Design review of an antibody Fv against a chemotaxis signal transduction protein

The target is a chemotaxis signal transduction protein from Caldibacillus debilis.

Target sequence: MATGLEEKELKMVVFAVNGKEYALDIRYVLSIERMMNITRVPGVAPYIKGVINLRGMITPVIDLRTRFSAGEKEWDEDTRIIIVTFGDKMVGLIVDAASDVLSIPGADIEPHPDLTEGETDGFIEGVIKQDNRLFNVLKIDKVLNLTEER

Starting Fv, numbered sequentially along each chain: VH: QVQLVQSGAEVKKPGASVKVSCKASGYNFAFYEMNWVRQATGQGLEWMGGMKIALGYTGYAQKFQGRVTMTTNTAISTAYMELSSLRSEDTAVYYCVRFPRPYGLGGLALQLSPWGQGTLVTVSS VL: QSVLTQPPSASGTPGQRVTISCSGSSSNIGGYGVSWYQQLPGTAPKLLIYSNNKRPSGVPDRFSGSKSGTSASLAIGGLQSEDEADYYCAAEDDSEYFGTVFGGGTRLTVL

Modelled complex:
Amino acid sequence: MATGLEEKELKMVVFAVNGKEYALDIRYVLSIERMMNITRVPGVAPYIKGVINLRGMITPVIDLRTRFSAGEKEWDEDTRIIIVTFGDKMVGLIVDAASDVLSIPGADIEPHPDLTEGETDGFIEGVIKQDNRLFNVLKIDKVLNLTEER
Amino acid sequence: QVQLVQSGAEVKKPGASVKVSCKASGYNFAFYEMNWVRQATGQGLEWMGGMKIALGYTGYAQKFQGRVTMTTNTAISTAYMELSSLRSEDTAVYYCVRFPRPYGLGGLALQLSPWGQGTLVTVSS
Amino acid sequence: QSVLTQPPSASGTPGQRVTISCSGSSSNIGGYGVSWYQQLPGTAPKLLIYSNNKRPSGVPDRFSGSKSGTSASLAIGGLQSEDEADYYCAAEDDSEYFGTVFGGGTRLTVL
């Protein structure tokens, strides 16, 4: 029996924003941090909350509630900053909560039902339904569209 | 300068375990991934597993699942690979190698640099 | 058998151009960047090419890489005697987390 036998298995960091669950491929994730002091940077988009000093590295942070146009929430002890990398960028994502890594069979990712979501349309690559939970798989490059030409 | 320095050669009997160390210097150890690759004499390179150190997540190649354990001591910037239930076919040079911040396709482009000098593990009865 | 396929050997004379092929699939080379490693006898591998065609500092420009579909190629122009080494291609693969797949290696002989 000749074939490569297991389906592709994805490892995902799972997190919550505004009562919805999201997933992000662990390959983009450097760490999950507790909240820390954020130095505000004026003149940027509202979802860019400023910068943090991550062990000597100045790292911009964005608030995913604001990025998804889901309102604001006061940060609490469950709030986390997911440090992500994409290309040469390192960015912190402020989320309502973050879970451990989840293993998800790749064949279980369904196409995004793009006709049903206005405020998060374009940020979601697809959905995963597992154990009566729904995870929105994040398009990290769309979320991190921080740089603009000048 | 970025360096990875590994522990010295080991001679083991079948059924024993070996633990190879890899001390990093010249960069922020916890911010990067550490990988282990082995090479049997006259053979090619074989990936064994890797670790996202700051996240505390470790992935093992399926072939080694259940026999390999990868750990770190971040206070001394040192990674460890332990292989148990050794057999003669485990005789190889074992390398630690850093996966720096990737460039290219969405940050997933493979770039293994630098490599440790290698640790010869000989398994013989 | 290696997941990525390379010819087991290649040869050339000084000054010639030599190419080394690397063949994979949509689950590795087709979806990810390719890197190349040079291993001189008795030494650890050294990164030669990353992201298909980029050279790290200190690698001469006579080394170049390319990718097309599920295949990649390393070219060595102006071949020199010190280029005699084993050459490996590598890529990430969809089937495993952090999974790196290597080619079987190509032994380059300089005649």

All structures and binding outcomes here are computed predictions, not laboratory measurements.

Trial 1 makes the change VH G107L in CDR-H3, and it ranks worse than the starting design. The glycine only grazes the target's G87, and with leucine the complex cannot be modelled with confidence. The added bulk may disturb the loop, but no contacts are available to show this. The starting design remains the parent sequence, the best so far and the base for further changes.

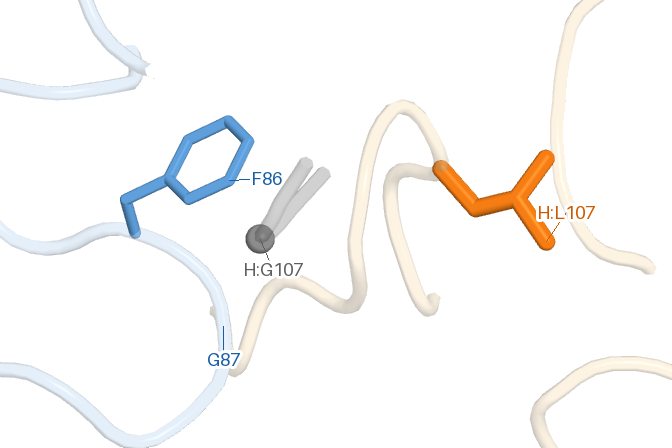
VH G107L overlaid on the parent's pose near target F86 and G87, with the old side chain in gray, the new one in orange and target residues in blue. Dashes in these pictures mark polar contacts in a single prediction; a bond that most other predictions lack is treated as absent in the text.

Trial 2 combines VH N28P, A30G and Y57I, and predicted affinity decreases sharply. In CDR-H1, N28 and A30 make only glancing contact with target R55 and L30, respectively. In CDR-H2, Y57 rests against target K11, I26 and V101. The variant has no reliable pose, so the cause could be the lost ring, altered CDR-H1 flexibility or both. The changes are discarded.

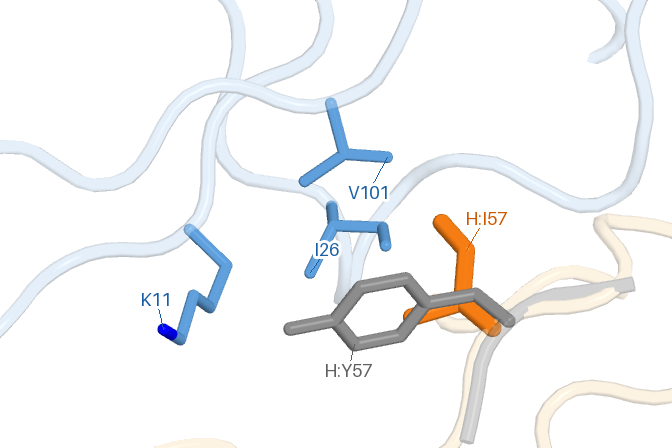
VH Y57I overlaid on the parent's pose, with target K11, I26 and V101.

In trial 3, VH A30E, L108I and A109G together are expected to help. Where alanine merely brushed target L30, glutamate forms a salt bridge with target R55. In CDR-H3, I108 gives up the leucine's packing against target R27 and Y28, and position 109 has no steady contact before or after. Reaching R55 is the likeliest source of the gain, although the changes are not tested separately. All three enter the parent sequence.

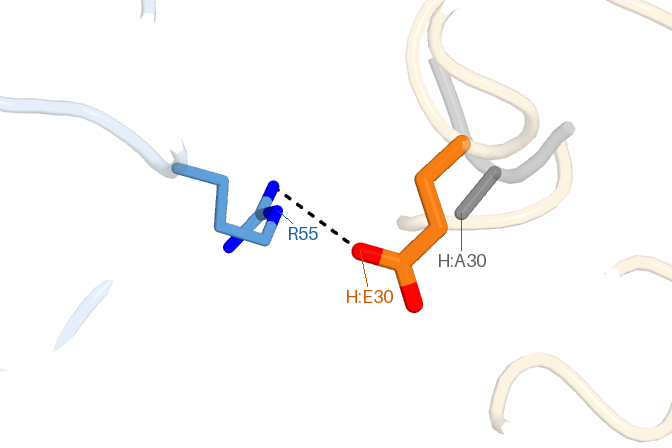
VH A30E beside target R55.

Trial 4, with VH L105I, VH G106D and VL Y97R, ranks far worse and yields no dependable pose. In the parent, VH L105 lies against target Y28 and VH G106 grazes target F86. VL Y97, in CDR-L3, contacts target K11, I26 and R27 and hydrogen bonds to the R27 backbone. An arginine there would put positive charge beside two basic residues, a plausible liability that this combination cannot isolate. The parent is kept.

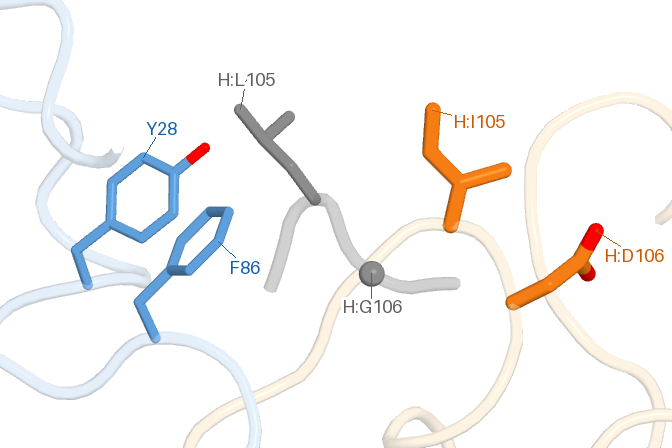
VH L105I and G106D overlaid on the parent's pose, with target Y28 and F86.

Trial 5 introduces VH N28W, Y103D and G106L, which are expected to hurt considerably. The original residues are all peripheral: N28 skims target R55 and M57, Y103 skims T85, and G106 skims F86. Such light contacts do not explain the loss, and the variant cannot be placed confidently on the target. Nothing is carried forward.

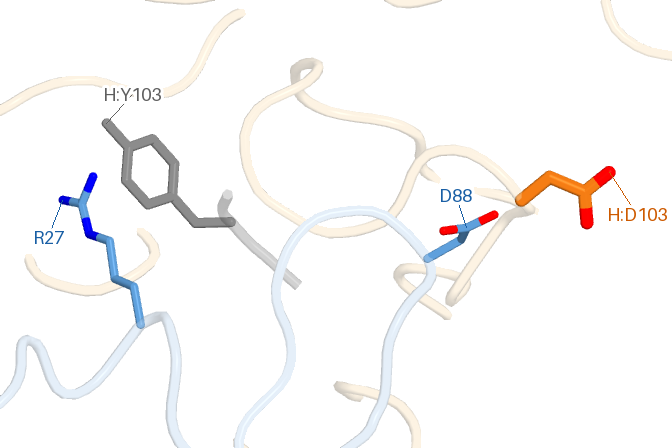
VH Y103D overlaid on the parent's pose, with target R27 and D88.

With VH F31M, VH L105V and VL Y32R in trial 6, predicted affinity decreases steeply. VH F31, in CDR-H1, covers target L30, L54, R55 and M57. Methionine keeps L30 and M57 and reaches M90, but loses L54 and R55. The shorter VH V105 no longer holds target Y28. In CDR-L1, Y32 hydrogen bonds to target R27, whereas arginine lies against R27 with its charge close to both that residue and target K8. Lost packing and charge repulsion may both contribute, and the parent stands.

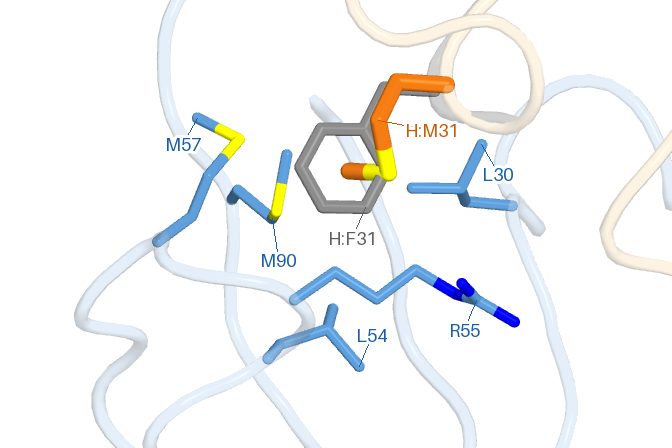
VH F31M among target L30, L54, R55, M57 and M90.

Trial 7 tests VH Y57V alone, and it ranks worse. In this parent the tyrosine contacts target K11 and I26, while valine retains only I26. Valine is hydrophobic but probably too short to cover the surface that the ring does. Tyrosine stays.

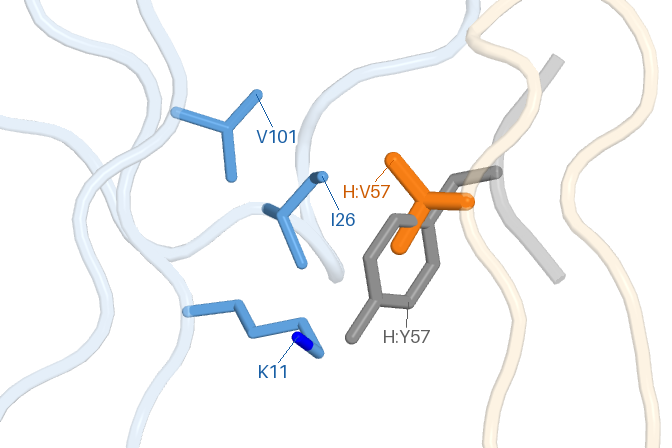
VH Y57V with target K11, I26 and V101.

Trial 8 enlarges three residues through VH F31W, L55Y and G106I, and the result ranks much worse. VH L55, in CDR-H2, nestles against target I26, V29, S31 and I32 and makes a backbone-to-backbone hydrogen bond with L30. VH F31 sits on the patch around target L54, and VH G106 is at the margin near F86. Larger side chains may overfill the closely fitted sites, but without a trustworthy pose this remains a guess. The set is dropped.

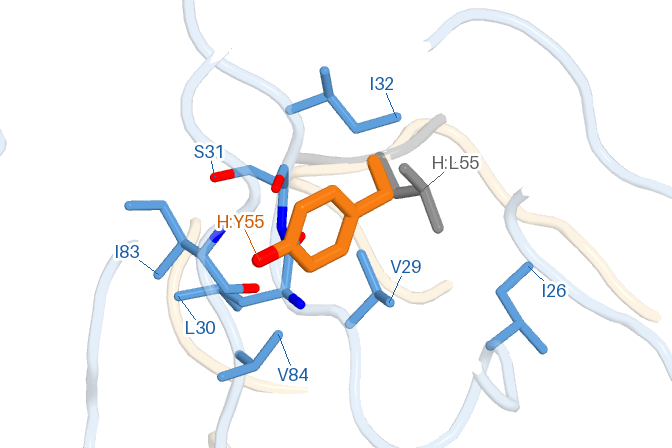
VH L55Y overlaid on the parent's pose, with target I26, V29, L30, S31, I32, I83 and V84.

In trial 9, VH E30G, A54G and Y57I bring a large decrease in predicted affinity, with no confident structure. They remove the glutamate that pairs with target R55, a methyl group that brushes target L30, S31 and R55, and the ring that meets target K11 and I26. As in trial 2, G30 and I57 appear together, so their effects cannot be separated. The parent is unchanged.

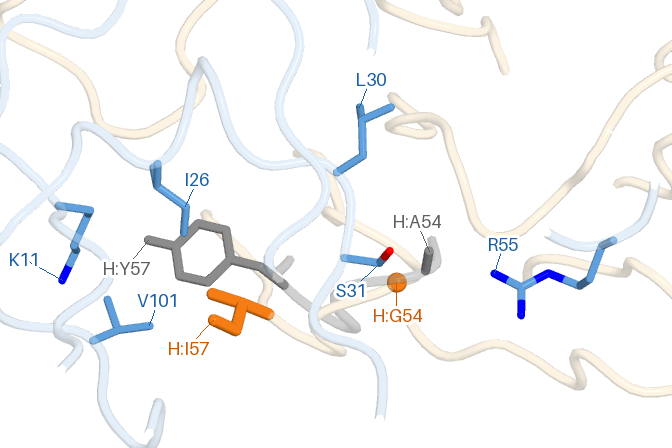
VH Y57I and A54G with target K11, I26, L30, S31, R55 and V101.

Trial 10 brings together VH N28S, VH Y103K and VL Y32E, and it ranks far worse. The Fv adopts a different pose. VH S28 lies near target K8 and E9 instead of R55 and M57, and VH K103 trades a faint contact with T85 for a backbone hydrogen bond with I32. Glutamate might seem a natural partner for target R27, but VL E32 loses the tyrosine's hydrogen bond to it and only grazes R34. Contacts gained in another pose say little about the original site, and none of the changes is kept.

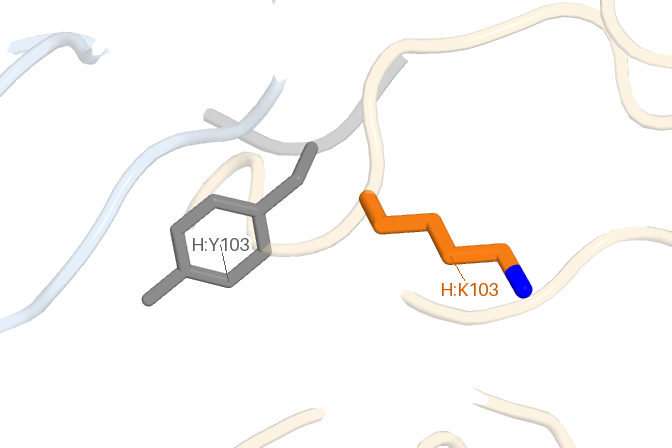
VH Y103K, with the parent Fv overlaid on the variant's pose and no target residue close enough to draw.

The changes in trial 11, VH Y103F, VH G106A and VL Y97R, are expected to hurt badly, and no reliable pose emerges. The VH changes are chemically modest and affect residues that just reach target T85 and F86. Suspicion therefore falls on placing arginine at VL 97 beside target K11 and R27, as in trial 4. However, every variant that replaces VH G106 also ranks far worse, so the loop may need that glycine. The parent is retained.

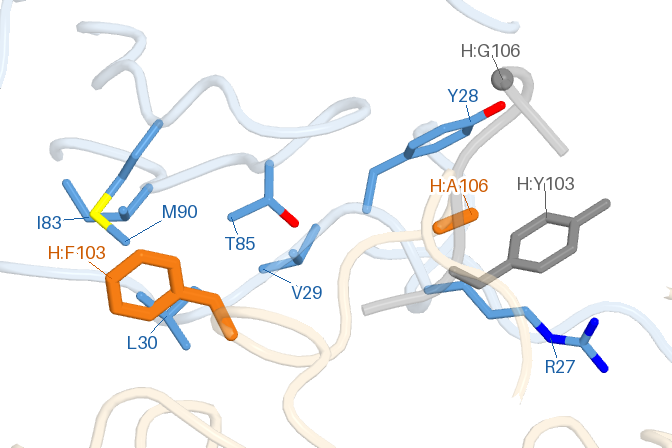
VH Y103F and G106A overlaid on the parent's pose, with target R27, Y28, V29, L30, I83, T85 and M90.

Trial 12 applies VH T58S, G107L and I108P, and predicted affinity increases. None of these positions has a steady target contact before or after, and VH L105 loses its packing on target Y28, so the contacts do not explain the gain. Proline may restrict CDR-H3 to a useful shape. G107L ranked worse alone in trial 1, which suggests that its effect depends on its neighbors or is outweighed here. All three join the parent sequence.

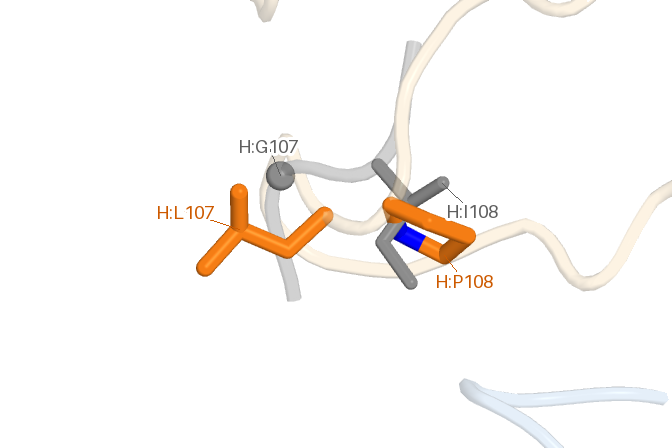
VH G107L and I108P, with no target residue close enough to draw.

Trial 13 repeats VH Y57V on the updated parent, and it is expected to hurt. Tyrosine here spans target K11, I26 and V101, while valine touches only I26. The same result in two backgrounds supports a need for the ring's reach, and Y57 stays.

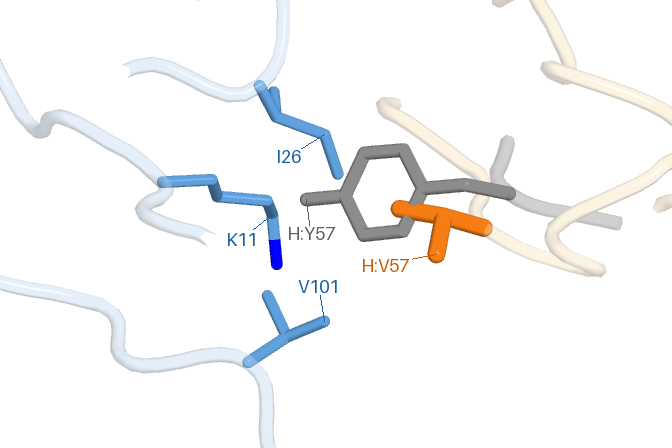
VH Y57V in the updated parent, with target K11, I26 and V101.

Trial 14 combines VH L55P with VL D94S and S95R, ranking far worse and giving no credible pose. Proline lacks both the leucine's reach and a backbone NH, which could disrupt the packing and backbone pairing around target L30. In CDR-L3, D94S removes a salt bridge with target K8, and S95R adds positive charge next door, at a position with no steady contact. Any of these could matter, and all are discarded.

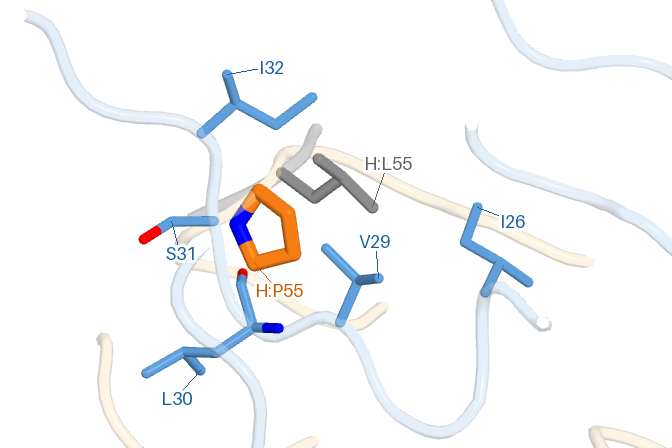
VH L55P overlaid on the parent's pose, with target I26, V29, L30, S31 and I32.

In trial 15, VH F31R alone causes a large decrease in predicted affinity. Of the phenylalanine's contacts with target L30, L54, R55 and M57, arginine preserves only M57. A charged, flexible side chain appears to be a poor match for a mostly hydrophobic patch bordered by another arginine. F31 is kept.

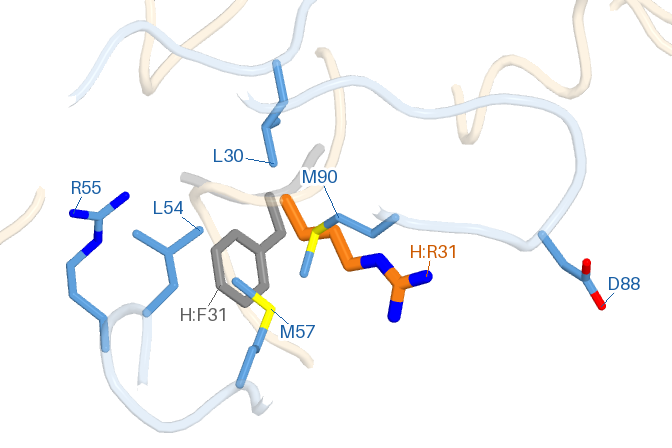
VH F31R with target L30, L54, R55, M57, D88 and M90.

Trial 16 makes the single change VH E30W, which ranks better. The salt bridge with target R55 gives way to broad packing against L30, S31, L54 and R55. Elsewhere, VH F31 gains contact with target M90, VH A54 with L30 and VL Y32 with R27, while VH K52 loses its packing on R27 and VH Y57 loses K11. Both glutamate and tryptophan reach R55, but covering the adjoining leucines with a large ring seems to be worth more than pairing with the charge. The change is carried forward.

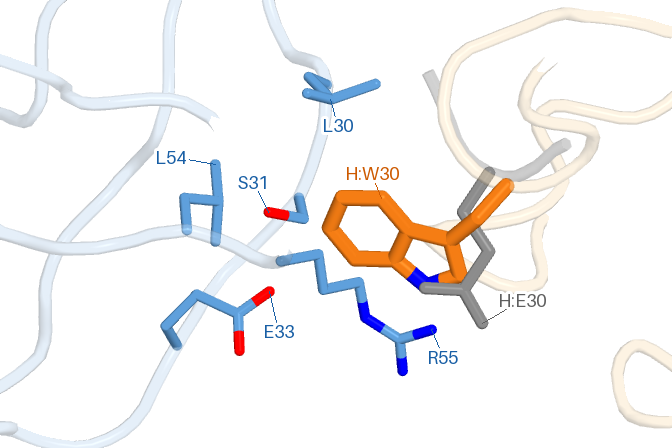
VH E30W with target L30, S31, E33, L54 and R55.

This design is the best overall and ranks far better than the start, with moderate confidence in its predicted interface. It carries VH A30W, T58S, G107L, L108P and A109G, and VL is unchanged.

Final Fv: VH: QVQLVQSGAEVKKPGASVKVSCKASGYNFWFYEMNWVRQATGQGLEWMGGMKIALGYSGYAQKFQGRVTMTTNTAISTAYMELSSLRSEDTAVYYCVRFPRPYGLGLPGLQLSPWGQGTLVTVSS VL: QSVLTQPPSASGTPGQRVTISCSGSSSNIGGYGVSWYQQLPGTAPKLLIYSNNKRPSGVPDRFSGSKSGTSASLAIGGLQSEDEADYYCAAEDDSEYFGTVFGGGTRLTVL

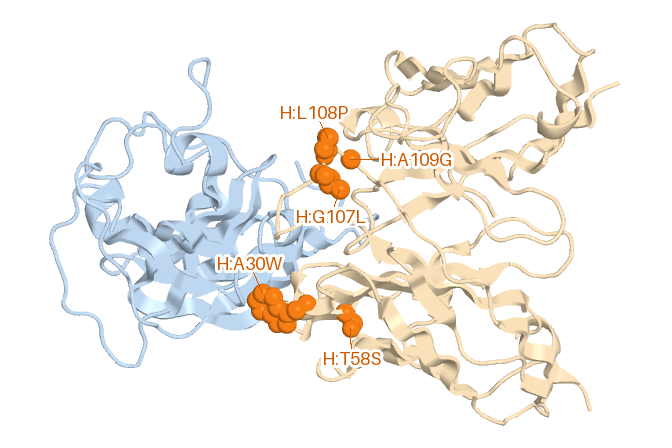
The final complex, with the target in pale blue, the Fv in pale orange and side chains that differ from the start as orange spheres.

The predictions favor aromatic coverage of the target patch formed by L30, L54, R55, M57 and M90, supplied by VH W30 and F31. Beside it, they favor leucine at VH 55 against target I26, V29, S31 and I32, with its backbone bonded to L30. VH K52 hydrogen bonds to the target's V29 backbone, and VH 57 does better with tyrosine than valine over I26 and V101. The favored designs meet target R27 with a hydrogen bond from VL Y32 and a salt bridge from VL E92, while VL Y97 covers target K11 and I26.

The clearest changes to avoid are arginine at VH 31 and valine at VH 57, both tested alone. Positive charge near target K8, K11 and R27, and replacement of VH L55 or G106, also look unfavorable, though only on evidence from combined changes. CDR-H3 positions 107 to 109 make no steady contact in the final design, and the predictions favor judging changes there together rather than one at a time.